User: I'm looking at a site on FAD-dependent thymidylate synthase from Negativicutes where a helix presents a lysine, a positive charge that a binder could answer. Beside it are small, nonpolar helix residues and the strand that begins the chain. The starting binder is a nanobody.
Target sequence: MIKLLSITPNYMEILQTAAGQCYQKNCPAGVIEHIIEAGHLSVLEHCSATFELDCSISVLLQITRHRHLSFTVQSSRGSELTSFYHTNNNALNVSLNEQMHNYSKLLASGGMSFEEAAYMLPKAAKYKLVVTGNFRAWFEYLPKRLCHRAQQEHQDIAAGIKTILAAEAPEIFNRNFMSCDHCSEWGCNFHV
Starting nanobody: QVQLQESGGGLEQPGGSLRLSCATSGVIVSTYNVGWYRQAPGKQRELVATFLKGGTEVYADFVEGRFTISRDNAKNTVYLQMNGLRPEDTAVYYCHAFREDSYTGSREEYWGQGTQVTVSS
How does the nanobody sit there?

Advisor: The lysine is the target's Lys162, and the nanobody's Glu100, in CDR3, forms a salt bridge with it. In CDR2, Leu52 lies against Asp156 and Gly160 on the helix, while Glu57 and Tyr59 pair backbone to backbone with Ile2 on the strand. Numbers simply count along each chain, not by an antibody scheme. Both the structures and the binding effects here are computed, not measured, and may prove mistaken.

User: The first step combines I28S, Y103R and S106A. What do the old residues do?

Advisor: Ile28, in CDR1, has no steady contact. In CDR3, Tyr103 rests on the target's His191 and Ser106 just grazes Asn176.

Together the three mutations are predicted to strengthen binding, so this triple mutant becomes the current lead. Arg103 now lies along Val192, while Ser28 and Ala106 touch nothing steadily. Thr104 gains a backbone hydrogen bond to Asn176 as Gly105 loses one. Arginine's long chain can cover a nonpolar neighbor, which may help, but the step doesn't separate the three.

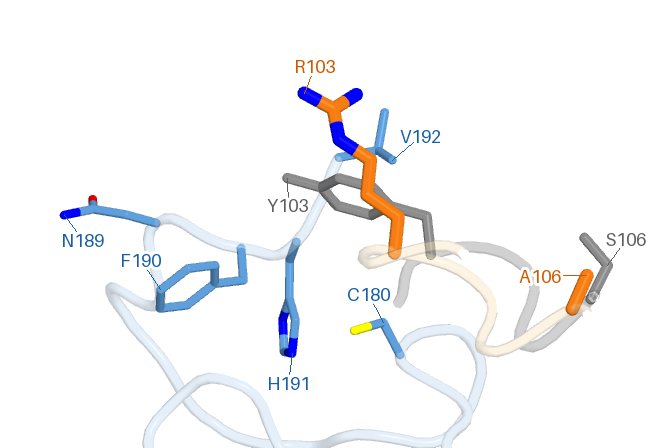
Y103R and S106A near the target's Cys180, Asn189, Phe190, His191 and Val192, with old side chains gray, new ones orange and target residues blue. These views use one predicted model apiece and draw its polar contacts as dashes; the text goes by what most predictions agree on, which may be fewer bonds.

User: Next come G54H and E100Y, one in CDR2 and one in CDR3.

Advisor: Gly54 lightly touches the target's Tyr85 and Asp156. Glu100 holds the salt bridge with Lys162.

The pair is predicted to weaken binding greatly, and the current lead stays. The model finds no dependable placement for the variant, so there are no new contacts to read. Tyrosine has no negative charge to offer Lys162, a likely part of the loss, though His54 could share the blame.

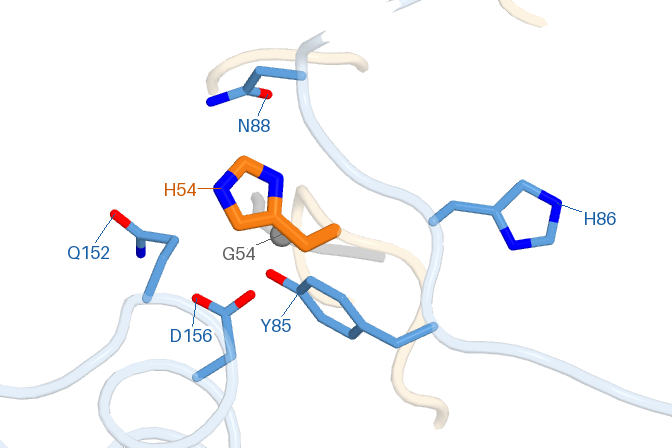
G54H beside the target's Tyr85, His86, Asn88, Gln152 and Asp156.

User: What about S28D with S102R?

Advisor: Ser28 makes no steady contact. Ser102, in CDR3, packs against the target's His148 and also bonds to it through its own backbone.

Predicted binding stays about the same, so the current lead is kept. Asp28 still touches nothing steadily, and Arg102 keeps both contacts with His148. A backbone bond doesn't depend directly on the side chain, which may be why so large a change is tolerated.

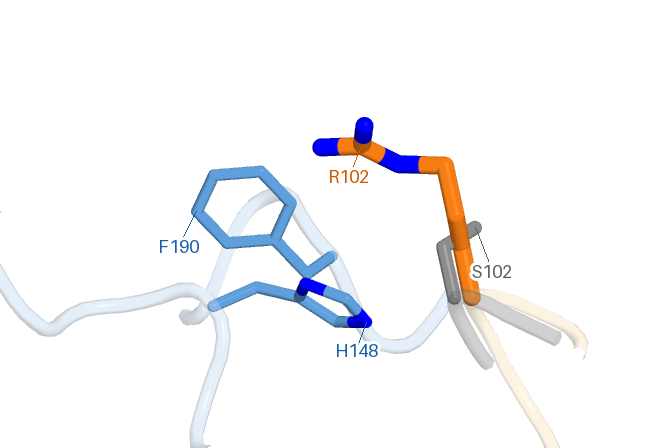
S102R next to the target's His148 and Phe190.

User: The following step makes V58I, E100F and R103E together.

Advisor: Val58, in CDR2, packs against Gly160 and Ile164 of the target's helix. Glu100 pairs with Lys162, and Arg103 lies on Val192.

This combination is predicted to weaken binding greatly and is set aside. Again the model gives no trustworthy placement. Phenylalanine, being uncharged, can't replace the salt bridge to Lys162, so E100F is a reasonable suspect, but nothing here isolates it from the other two.

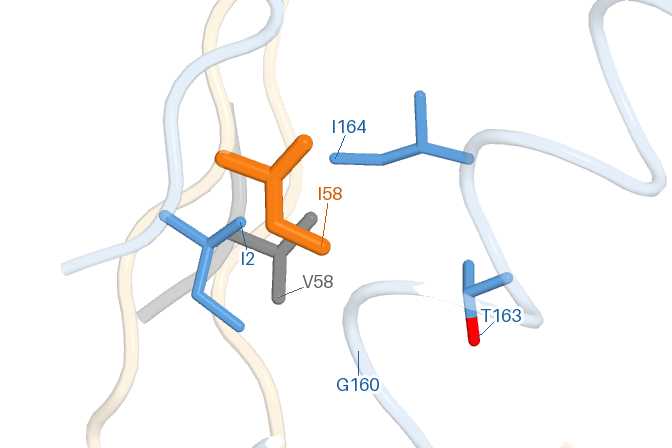
V58I facing the target's Ile2, Gly160, Thr163 and Ile164.

User: Now two larger aromatics go into CDR2: L52F and T56Y.

Advisor: Leu52 sits on the target's Ala159, and Thr56 on Met1 and Ile2.

The model expects weaker binding, and the current lead stands. Yet the new residues reach further: Phe52 covers Ala159 and Gly160, while Tyr56 touches Ile2, Lys126 and Ile157, among others, and its side chain hydrogen-bonds to Glu153 and to the backbone of Asp54. The nanobody's Leu47 loses Ile164. Added bulk may disturb the fit, but the contacts alone don't explain the result.

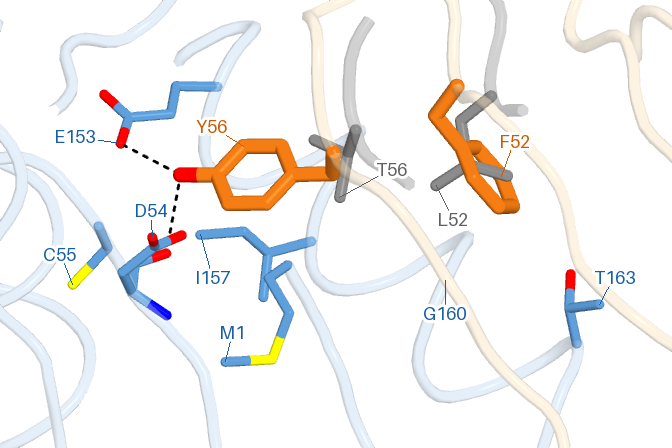
T56Y and L52F among the target's Met1, Asp54, Cys55, Glu153, Ile157, Gly160 and Thr163.

User: Then D101L, on its own in CDR3. Does Asp101 touch the target?

Advisor: Not steadily, although it sits right beside Glu100 in the chain.

The change is predicted to leave binding about where it was, so the current lead is unchanged. Leu101 makes no steady contact either. Elsewhere, Gly54 and Gly55 gain backbone hydrogen bonds to Asp156, while Arg103 loses Val192 and Thr104 loses its bond to Asn176. These gains and losses may roughly offset each other.

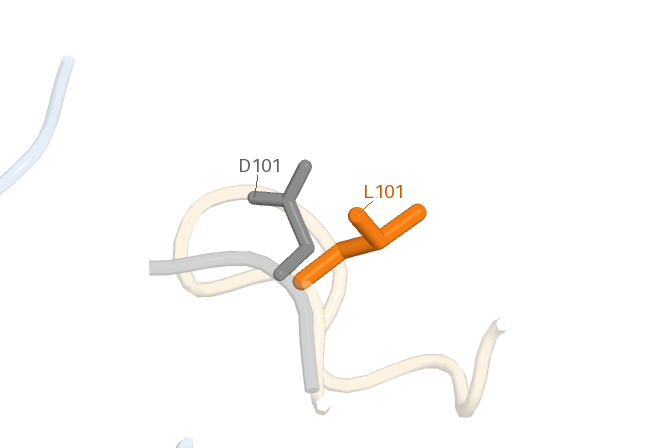
D101L, with no target residue close enough to be drawn.

User: E108T is another single mutation, near the end of CDR3. What is Glu108 doing?

Advisor: It has no steady contact with the target.

Even so, E108T is predicted to strengthen binding greatly, and it joins the current lead. Thr108 doesn't touch the target either, and no other contact changes. The mutation removes a negative charge, but the contacts don't show why that would matter, so the cause stays open.

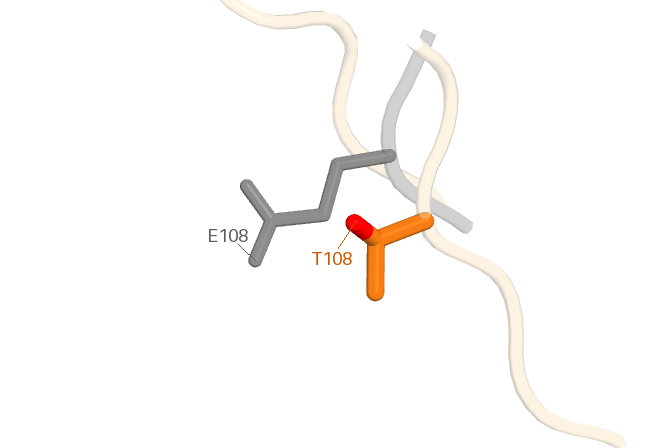
E108T, with no target residue close enough to be drawn.

User: The next step changes three CDR2 residues: T56E, V58R and Y59S.

Advisor: Thr56 packs on the target's Ile2, and Val58 on Ile2, Gly160 and Ile164. Tyr59 covers Met1 and Lys3 while its backbone pairs with Ile2 and Leu4.

A large loss of binding is predicted, and the current lead remains. The model can't place this variant with confidence. The likely trouble is that two charged side chains enter a largely nonpolar patch while a broad aromatic one shrinks to serine. Which mutation matters most can't be told.

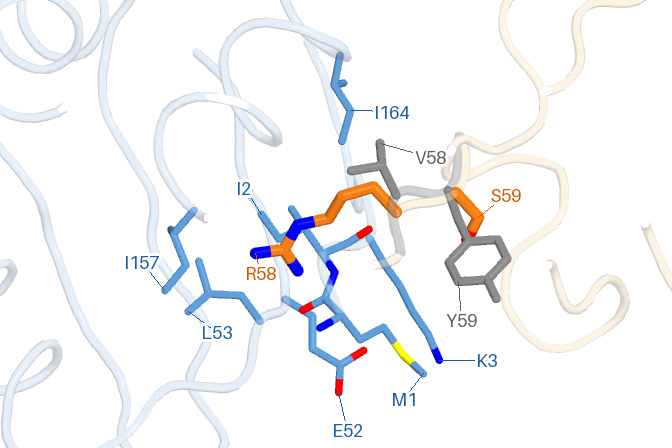
V58R and Y59S, laid onto the earlier design's pose, near the target's Met1, Ile2, Lys3, Glu52, Leu53, Ile157 and Ile164.

User: Now E100K, alone.

Advisor: Glu100 is the partner of the target's Lys162, bound to it by a salt bridge.

With lysine there instead, binding is predicted to weaken greatly, so the current lead keeps its glutamate. No confident placement emerges. The probable reason is charge: the attraction is gone, and two positive groups would face each other. As a single mutation, this ties the loss to position 100 itself.

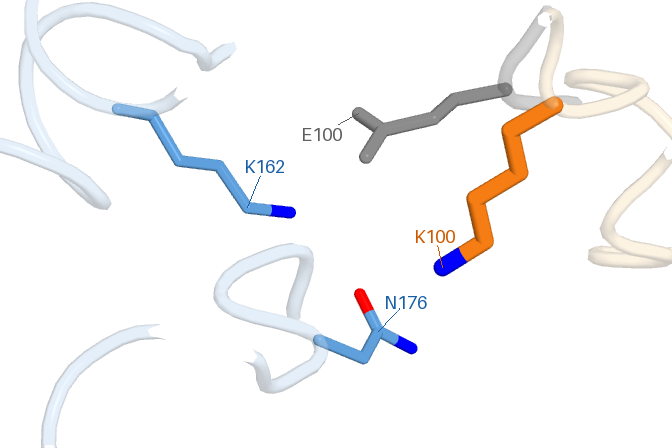
E100K, laid onto the earlier design's pose, near the target's Lys162 and Asn176.

User: L52Y is also made alone. What does it replace?

Advisor: It replaces a leucine that packs on the target's Ala159.

The model predicts that L52Y weakens binding greatly, and it isn't carried forward. Tyr52 touches Asp156, Ala159 and Gly160, but the whole nanobody shifts. Leu47 loses Ile164 and Ala167, and Thr56 loses Ile2. Tyrosine is larger and more polar than leucine, so it may fit this tight, nonpolar spot only by pushing its neighbors out of place.

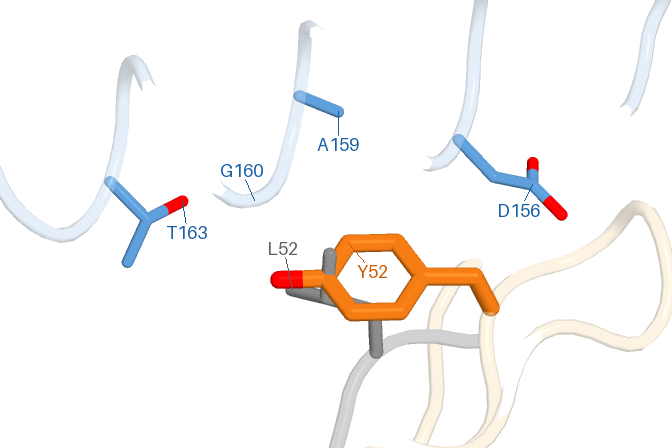
L52Y against the target's Asp156, Ala159, Gly160 and Thr163.

User: Next is a CDR3 triple: F98T, S102N and R103Y.

Advisor: Phe98 packs on the target's Thr163 and Ser102 on His148. Arg103 packs on Val192 and hydrogen-bonds to its backbone.

Taken together, they are predicted to weaken binding, so the current lead holds. Thr98 loses steady contact, and Asn102 only skims its surroundings, His148 included. Tyr103 moves onto His148, Cys180 and Phe190, with a hydrogen bond to the backbone of Phe190. Losing the large aromatic at 98 may cost the most, but this step can't confirm it.

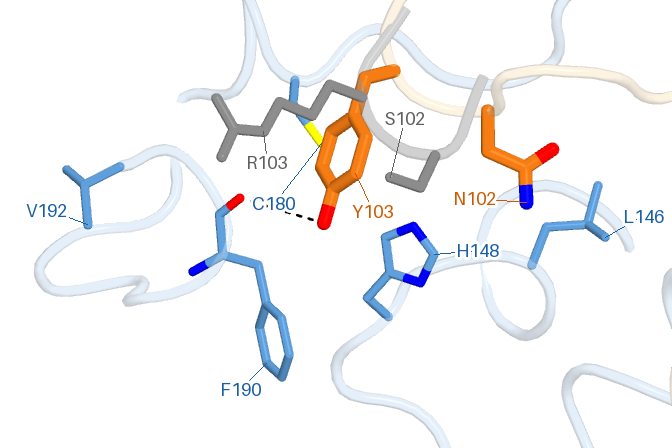
R103Y and S102N near the target's Leu146, His148, Cys180, Phe190 and Val192.

User: And R107S, in CDR3?

Advisor: Arg107 only brushes the target's Asn174.

Despite that faint contact, the mutation is predicted to weaken binding greatly, and the current lead keeps Arg107. Ser107 just grazes Lys162. Farther off, Tyr59 loses Met1, Lys3 and its backbone bond with Leu4, though Leu47 and Leu52 gain contacts on the helix. The direct contacts don't account for so large a drop.

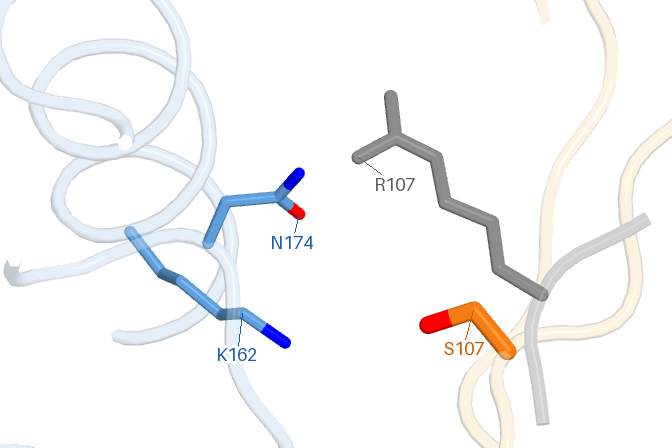
R107S near the target's Lys162 and Asn174.

User: Y32W and A106S come next, in CDR1 and CDR3.

Advisor: Neither Tyr32 nor Ala106 has a steady contact with the target.

The prediction shows no real change in binding, and the current lead stays as it is. Trp32 and Ser106 make no steady contacts either, which fits the flat result.

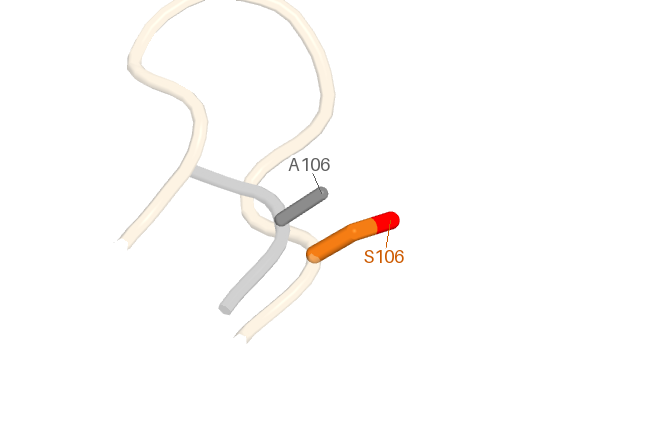
A106S, with no target residue close enough to be drawn.

User: Back in CDR2, T56I is paired with V58P.

Advisor: Thr56 rests on the target's Ile2, and Val58 on Ile2, Gly160 and Ile164.

Binding is predicted to hold about level, so neither mutation is adopted. Ile56 keeps Ile2 and adds Asp156 and Ile157. Pro58 gives up Ile2 but packs on Gly160, Thr163 and Ile164. Both newcomers are nonpolar and modest in size, which probably suits this patch.

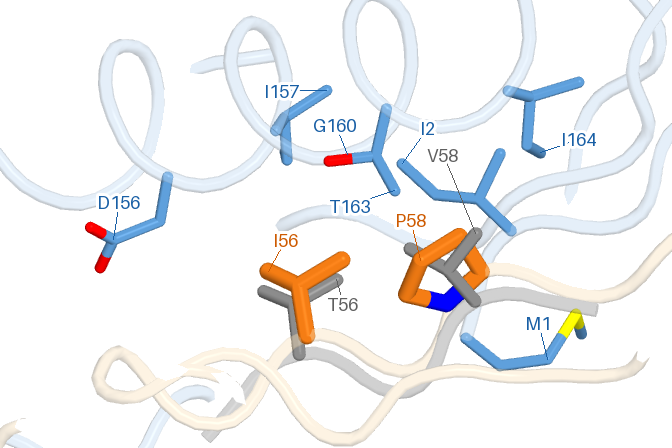
V58P and T56I among the target's Met1, Ile2, Asp156, Ile157, Gly160, Thr163 and Ile164.

User: The next step puts two serines at the tip of CDR2: K53S and G54S.

Advisor: Lys53 has no steady contact, and Gly54 only grazes the target's Asp156.

The pair is predicted to strengthen binding, and both serines enter the current lead. Ser54 now packs against Asp156, while Ser53 still touches nothing steadily. A small polar side chain is a plausible neighbor for an acidic residue, though the two mutations aren't separated.

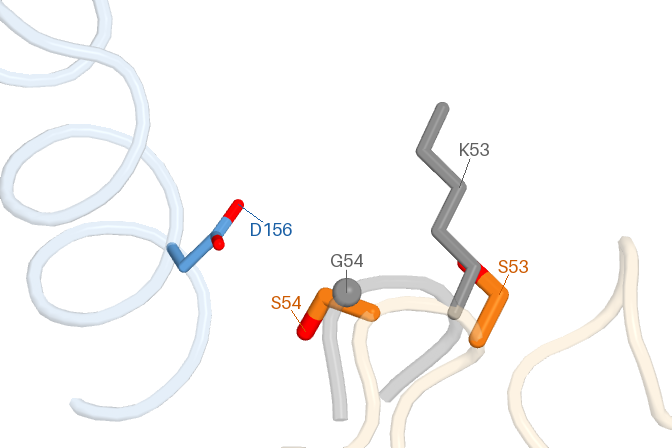
G54S and K53S beside the target's Asp156.

User: R103Y returns here by itself. What does Arg103 hold now?

Advisor: It packs on the target's Val192.

On its own, R103Y is predicted to make little difference to binding, and the current lead keeps arginine. Tyr103 packs on His148 and Phe190 as well as Val192. An aromatic ring and arginine's long chain can both cover such a surface, which may be why they come out alike.

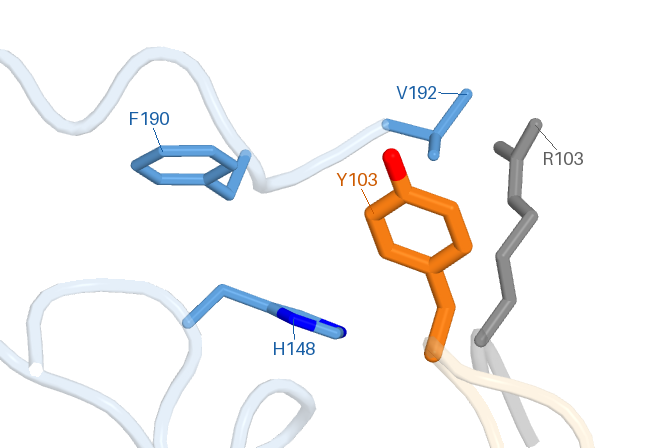
R103Y near the target's His148, Phe190 and Val192.

User: Then E57F with Y59W, where CDR2 runs along the strand.

Advisor: Glu57 pairs backbone to backbone with the target's Ile2. Tyr59 does so with Ile2 and Leu4, and its side chain covers Met1 and Lys3.

The two together are predicted to weaken binding greatly, so the current lead stays. The backbone pairing survives, and Phe57 adds Met1. However, Trp59 loses Met1, Leu52 loses Thr163, and the nanobody's Asp61 loses Leu4. Extra bulk may be crowding the strand, though either mutation could be responsible.

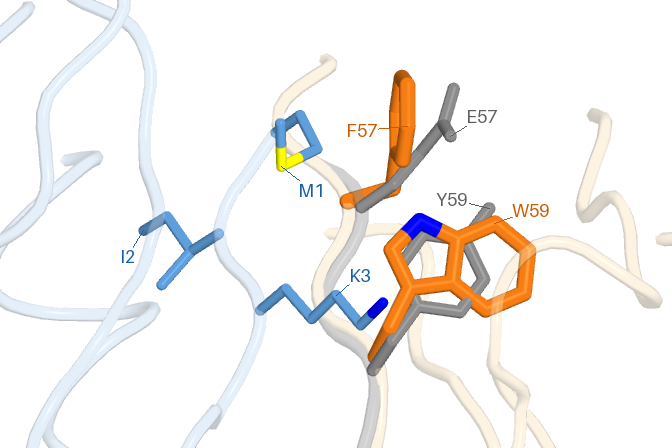
Y59W and E57F along the target's Met1, Ile2 and Lys3.

User: Which design comes out best, and what does this target seem to want?

Advisor: The best is the lead carrying I28S, K53S, G54S, Y103R, S106A and E108T, predicted to bind far more strongly than the start.
Final nanobody: QVQLQESGGGLEQPGGSLRLSCATSGVSVSTYNVGWYRQAPGKQRELVATFLSSGTEVYADFVEGRFTISRDNAKNTVYLQMNGLRPEDTAVYYCHAFREDSRTGARTEYWGQGTQVTVSS

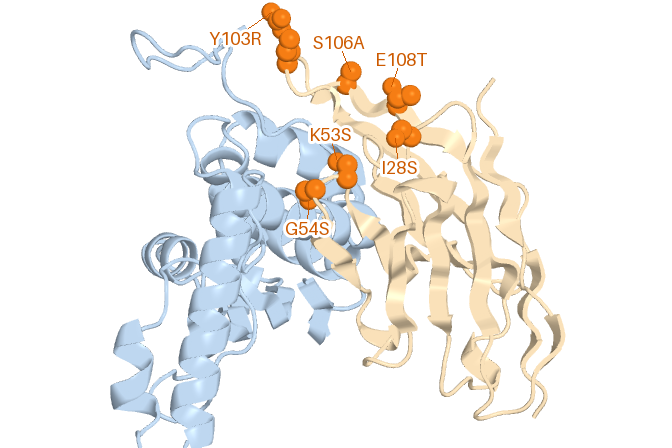
The whole final complex, target pale blue and nanobody pale orange, with the side chains that differ from the start as orange spheres.

The predictions most clearly favor a negative charge at position 100 to meet the target's Lys162. Lysine fails there alone, and tyrosine and phenylalanine fail in combinations.

Against the helix, they favor leucine at 52. Tyrosine alone is costly, and phenylalanine did poorly alongside T56Y. Leu47 and Phe98 add nonpolar cover; 47 was never varied, and 98 only within a losing triple. Position 58 seems to accept compact, nonpolar valine or proline, and 56 threonine or isoleucine. Charged or bulky aromatic replacements at 56 appeared only in losing combinations, as did arginine at 58.

Along the strand, the predictions favor keeping Glu57 and Tyr59, whose backbones pair with it. Serine and tryptophan at 59 both came in losing sets, so the case for tyrosine is suggestive. Serine at 54 looks suitable beside Asp156, though it arrived with K53S.

Near Val192, arginine and tyrosine at 103 look interchangeable, so Y103R may not explain the first gain. Position 102 tolerates arginine.

Contacts aren't the whole story. The predictions favor threonine over glutamate at 108 and arginine over serine at 107, without a clear reason at the interface. More contact isn't always better either: the larger aromatics in CDR2 often touched more of the target, yet were predicted to bind less well.